Interviewer: The target is acyl carrier protein from Mycoplasmopsis, and the site mixes acidic side chains with exposed hydrophobic ones. How does a nanobody cover the greasy parts without stranding the charges?

The target sequence is: MDRNKIKDIVVARLEKISKKKITPESSLEELKIDSLSLAELIYETELEFKIRIEDEALLKIKTVNNVIDTILNAKKN

The starting nanobody is: QVQLQESGGGLVQAGGSLRLSCAASGNTVSLIILGWYRQAPGKEREFVAAINRGGNTRYADSVKGRFTISRDNAKNTVYLQMNSLKPEDTAVYYCASLLRRYWGQGTQVTVSS

Computed backbone of the complex, before any changes:
Amino acid sequence: MDRNKIKDIVVARLEKISKKKITPESSLEELKIDSLSLAELIYETELEFKIRIEDEALLKIKTVNNVIDTILNAKKN
Amino acid sequence: QVQLQESGGGLVQAGGSLRLSCAASGNTVSLIILGWYRQAPGKEREFVAAINRGGNTRYADSVKGRFTISRDNAKNTVYLQMNSLKPEDTAVYYCASLLRRYWGQGTQVTVSS
Repeated sequence: MDRNKIKDIVVARLEKISKKKITPESSLEELKIDSLSLAELIYETELEFKIRIEDEALLKIKTVNNVIDTILNAKKN
Repeated sequence: QVQLQESGGGLVQAGGSLRLSCAASGNTVSLIILGWYRQAPGKEREFVAAINRGGNTRYADSVKGRFTISRDNAKNTVYLQMNSLKPEDTAVYYCASLLRRYWGQGTQVTVSS
């Protein structure tokens, strides 16, 4: 998968949720992006890219880069 | 592994109330989001409500103002208080984890007119 394409999609979706400008280094906590919003983003991403992300992976996500890497490393459906 | 067990379903008259419980157990029971889904006969399973560990909530539009999700972290239990029930709320109600990897067995709620 193309990391830059995934980055652009994730950043756009997180900016819509947070209403703030985001970099890949941004912290989800500092952006006040809650786990419910993150879960919805992950679910939509699973459907779009036909991937599977385990619930436990979400516990390790703290930054936008972590979201991108989680998507890149996910198993294909 | 997480195991989810629902209780509290039953038969109730329209306008009545029910309270559903979902007890969670297992190695990752501290997973941050639990929620409720429902499935009426012949329909797709639909989202009802979710709550994270911190108490933030989200509801389907069809239940806002009538249903309340809550969580007791000490008991690893999530509750759905259902008020002002309508026949359209008749369904099997399922408790589920964040990404729908873990599901309860379902509990029937039947609302008679």

Designer: That is the problem each substitution faces. All structures and binding effects here are model predictions, and experiments might show otherwise. Numbering runs sequentially along each chain, not by an antibody scheme. Substitutions are always in the binder, and each variant is built on and compared with the incumbent, the best design so far.

Interviewer: What does L99R + R101F do in CDR3?

Designer: Predicted affinity falls, and no reliable pose emerges. L99 lay against target I42, D55 and L58, while R101 formed salt bridges with target E46 and E54. Putting charge on a greasy spot and a ring among acids could each be costly.

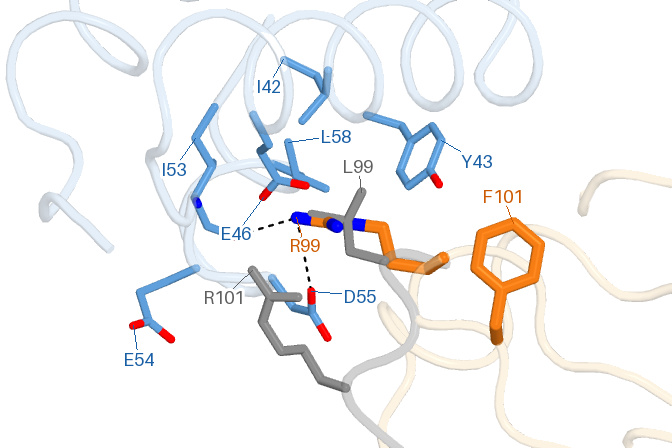
L99R + R101F near target I42, E46, E54 and L58, with old side chains gray, new ones orange and the target blue. The close-ups each come from a single predicted structure, whose polar contacts are dashed; the discussion ignores those that don't recur across predictions.

Interviewer: And L99V alone?

Designer: It is predicted to bind worse, with no trustworthy pose. Valine stays hydrophobic, but may be too short to reach target I42 and L58.

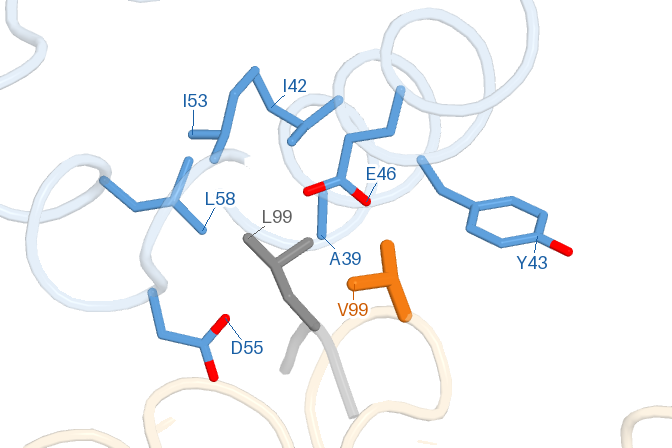
L99V with target I42, D55 and L58.

Interviewer: What about I32N + I51F, in CDR1 and CDR2?

Designer: Predicted affinity is about level, so the incumbent stays. Both positions only graze the target, before and after. Binder I33 shifts from target S35 and L36 to D55 and L59, with no net benefit.

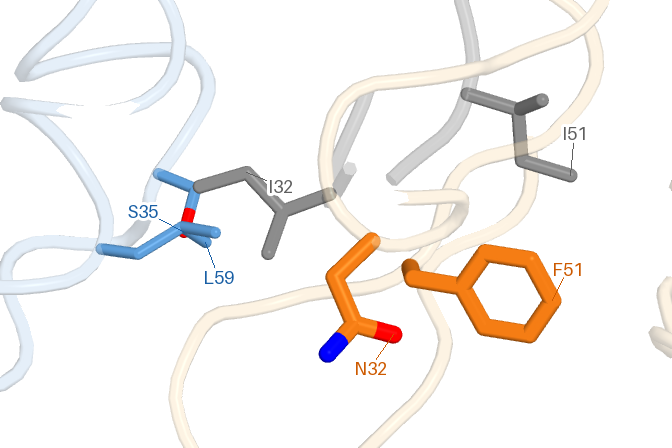
I32N + I51F with target S35 and L59.

Interviewer: How does N56Y + L98D fare?

Designer: The calculation disfavors it and leaves the pose uncertain. Binder N56 was peripheral, whereas L98 rested on target A39. An aspartate there, near the target's acids, is a plausible culprit, though the pair is not separated.

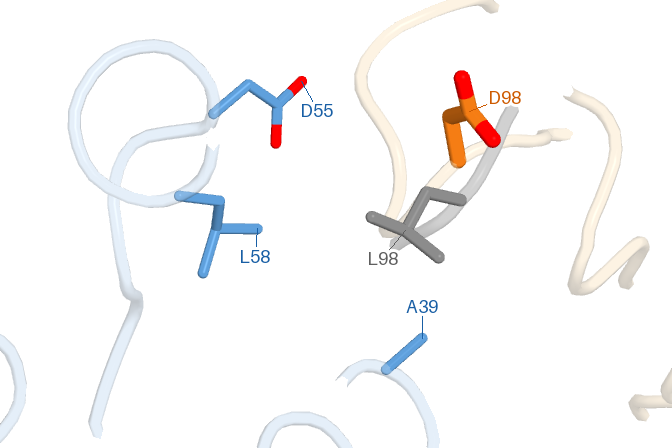
L98D with target A39, D55 and L58.

Interviewer: And T57M + S97Y?

Designer: It scores about even and is not kept. Binder position 57 remains marginal. Tyrosine gives up the hydrogen bond from S97 to target D55, but binder R101 and Y102 now engage that acid, perhaps compensating.

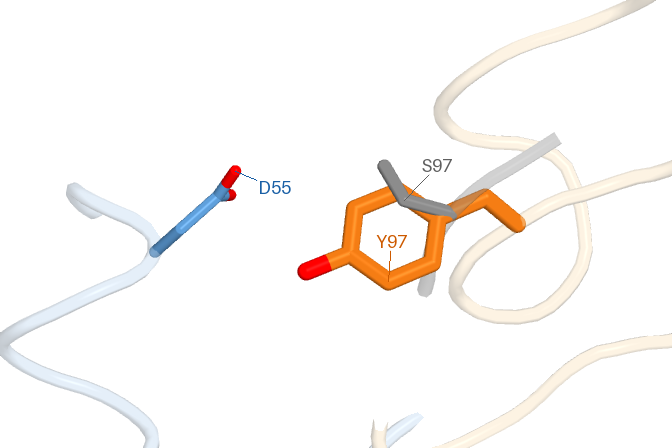
S97Y with target D55.

Interviewer: What comes of I32V + L99A?

Designer: A predicted loss, without a dependable pose. Binder I32 hardly touched the target, so I suspect the alanine, which lacks most of the carbon that met target I42 and L58.

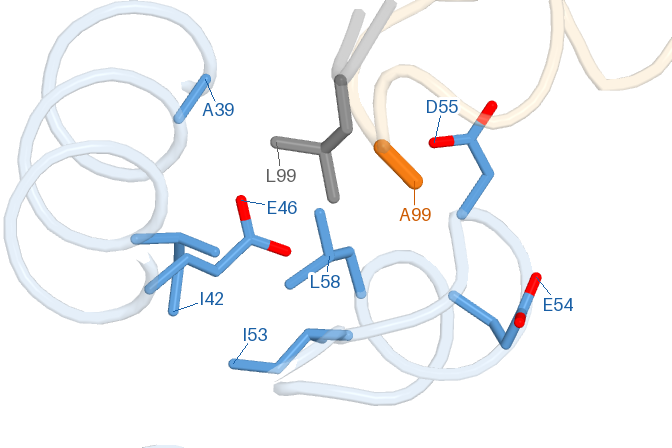
L99A with target I42, D55 and L58.

Interviewer: What about S97I?

Designer: It scores below the incumbent, and its placement is unresolved. Isoleucine cannot hydrogen-bond to target D55. The tyrosine variant lost that bond without penalty, however, so branching next to the backbone may also matter.

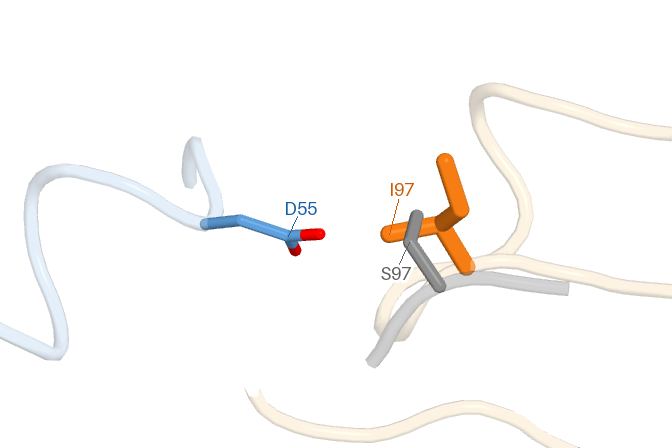
S97I with target D55.

Interviewer: And L31N, in CDR1?

Designer: Predicted affinity rises sharply, making this the incumbent. Leucine lay on target L59; asparagine lies against target E56 instead. Binder I33 takes over L59, and binder N56 gains a hydrogen bond to target D34. A polar residue may suit this acidic edge, though the benefit could come from the wider rearrangement.

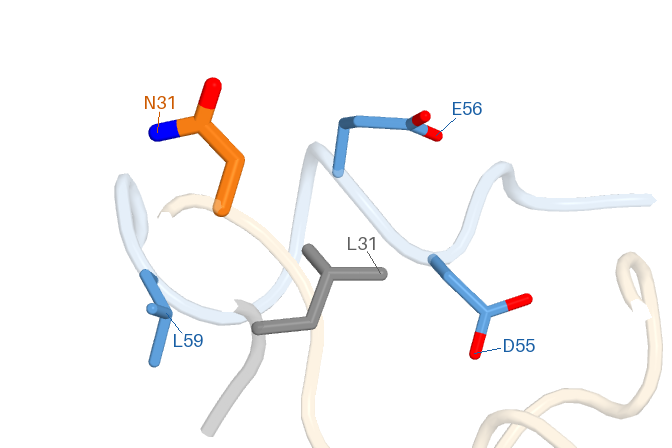
L31N with target D55, E56 and L59.

Interviewer: From there, N31I + R100P?

Designer: A large predicted loss, with no credible pose. Position 31 turns hydrophobic again beside target E56, and proline removes the arginine that lay on target Y43 while constraining CDR3. Either could be responsible.

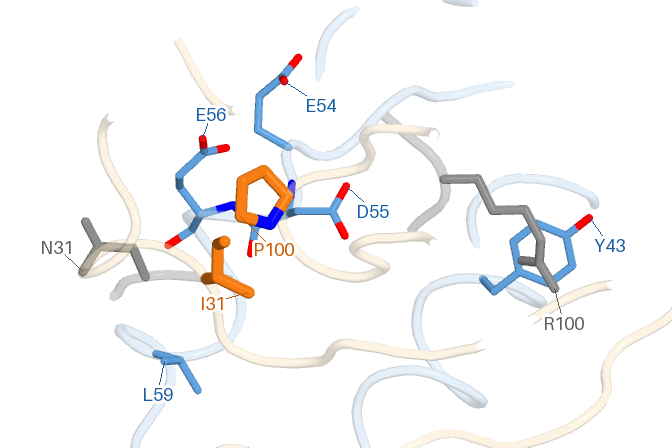
N31I + R100P overlaid on the earlier design's pose, with target Y43 and E56.

Interviewer: What does R58F do in CDR2?

Designer: It is predicted to bind far worse, and the pose is unsettled. The arginine made salt bridges with target D34 and E40 and a hydrogen bond to S37. Phenylalanine probably leaves those polar groups facing a ring that cannot satisfy them.

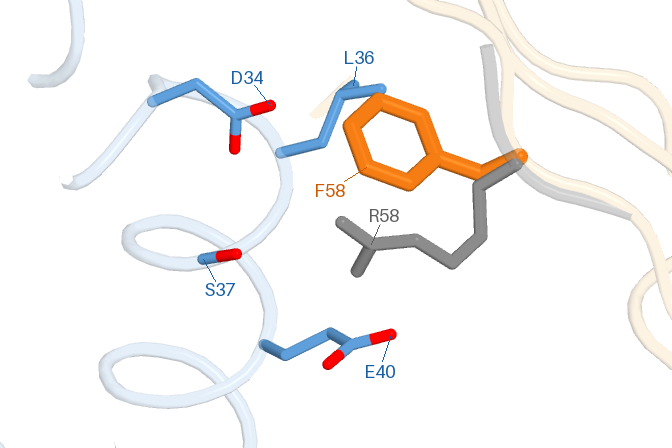
R58F overlaid on the earlier design's pose, with target D34, S37 and E40.

Interviewer: And R101S?

Designer: The calculation favors it, and it is carried forward. Arginine paired with target E46 but also sat close to the positive target R52. Serine hydrogen-bonds to target E54 and D55, and the backbone of binder L99 gains a bond to R52. Less repulsion and a closer fit seem to outweigh the lost salt bridge.

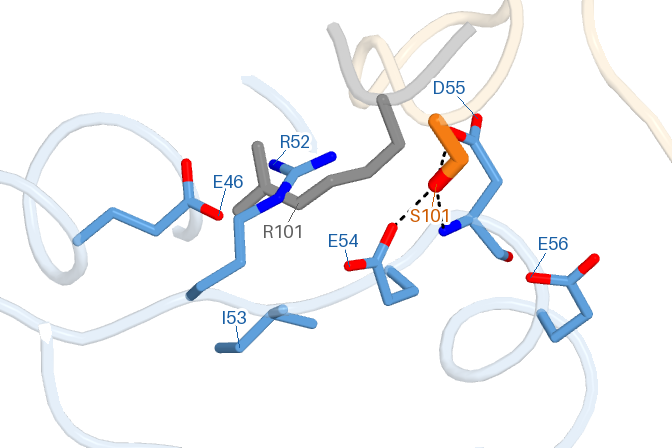
R101S with target E46, R52, E54 and D55.

Interviewer: What happens with L99P?

Designer: Predicted affinity falls steeply. Leucine touched target A39, I42, I53 and L58, among others, and its backbone bonded to R52 and D55. Proline, which has no backbone NH, loses those bonds and only rests on target Y43 and D55.

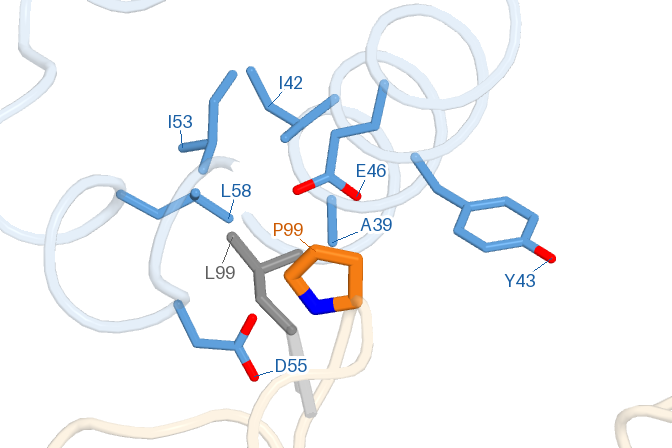
L99P with target I42, Y43, I53, D55 and L58.

Interviewer: And S97N + L99I?

Designer: It scores far below the incumbent, with no convincing pose. Asparagine may disturb serine's bond to target D55, and isoleucine branches earlier than leucine, which could spoil the fit against target I42 and L58. Their shares are unknown.

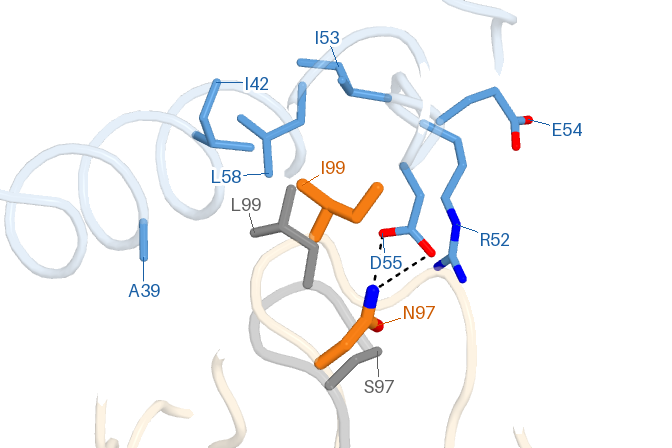
S97N + L99I with target I42, D55 and L58.

Interviewer: How about I32Y + N52D?

Designer: A predicted gain, and both are kept. Isoleucine only brushed target D55; tyrosine spreads over D55, E56 and L59 and hydrogen-bonds to E56. Binder D52 stays on target L36, but loses the bond to S35 and sits near the like charge of D34. The contacts point to the tyrosine, though neither substitution is tested alone.

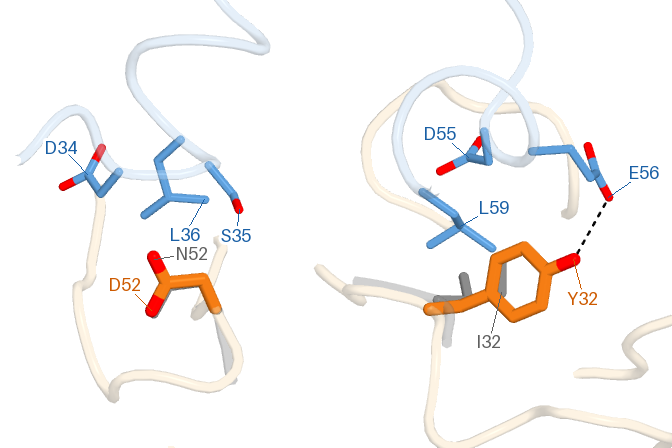
I32Y + N52D with target D34, L36, D55, E56 and L59.

Interviewer: What about R58S + L98Y?

Designer: It is predicted to bind better and becomes the incumbent. Serine replaces arginine's salt bridge to target E40 with a hydrogen bond, retaining a polar partner as phenylalanine could not. Y98 keeps leucine's contacts with target L36 and A39, gives up S35 and L58, and reaches E40. Binder D52 also bonds to target S35. The credit belongs to the pair.

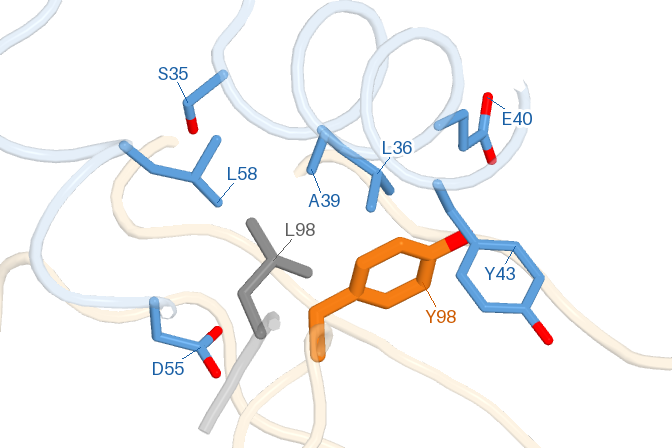
L98Y with target L36, A39 and E40.

Interviewer: And L99F?

Designer: Predicted affinity falls. The ring adds target A39 and E46, but loses L58 and the backbone bond to R52, while binder R100 leaves target Y43 for E46. The extra bulk apparently displaces useful contacts.

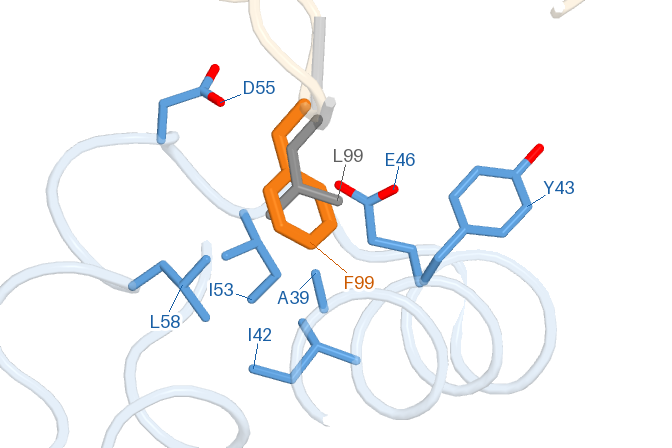
L99F with target I42, Y43, E46 and L58.

Interviewer: What if it comes as I33L + L99F?

Designer: That too is disfavored by the calculation. Binder L33 keeps target S35 and L36 and adds L58, but F99 sits as before and R100 again loses its hydrogen bond to target Y43.

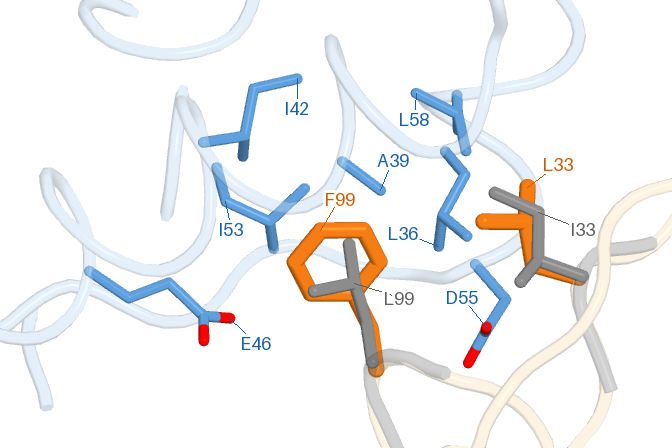
I33L + L99F with target L36, I42 and L58.

Interviewer: Which design stands best overall?

Designer: The one carrying L31N + I32Y + N52D + R58S + L98Y + R101S. It is predicted to bind far better than the start, with a confidently modelled interface.

Its sequence is: QVQLQESGGGLVQAGGSLRLSCAASGNTVSNYILGWYRQAPGKEREFVAAIDRGGNTSYADSVKGRFTISRDNAKNTVYLQMNSLKPEDTAVYYCASYLRSYWGQGTQVTVSS

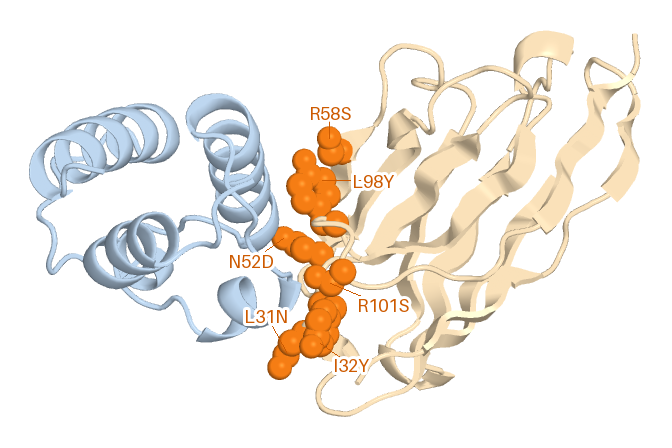
The final complex, with the target pale blue, the binder pale orange and side chains that differ from the start as orange spheres.

Interviewer: So what does this target want from a binder?

Designer: The predictions favor leucine at binder position 99, against target I42, Y43, I53 and L58; every variant replacing it scores lower. Around it they favor serines at 97 and 101, which join the CDR3 backbone in hydrogen-bonding to target D55, with R100 on target Y43.

On the flanks, the favored design has polar N31, Y32 across target E56 and L59, I33 and Y98 on target L36, and a hydrogen-bond donor at 58 for target E40. The support for both tyrosines, S58 and D52 comes only from paired substitutions.

The predictions argue against reshaping position 99, putting purely hydrophobic side chains at 31 or 58, isoleucine at 97, and a long positive side chain beside target R52. Even on this acidic surface, a well-placed serine can be favored over a salt bridge.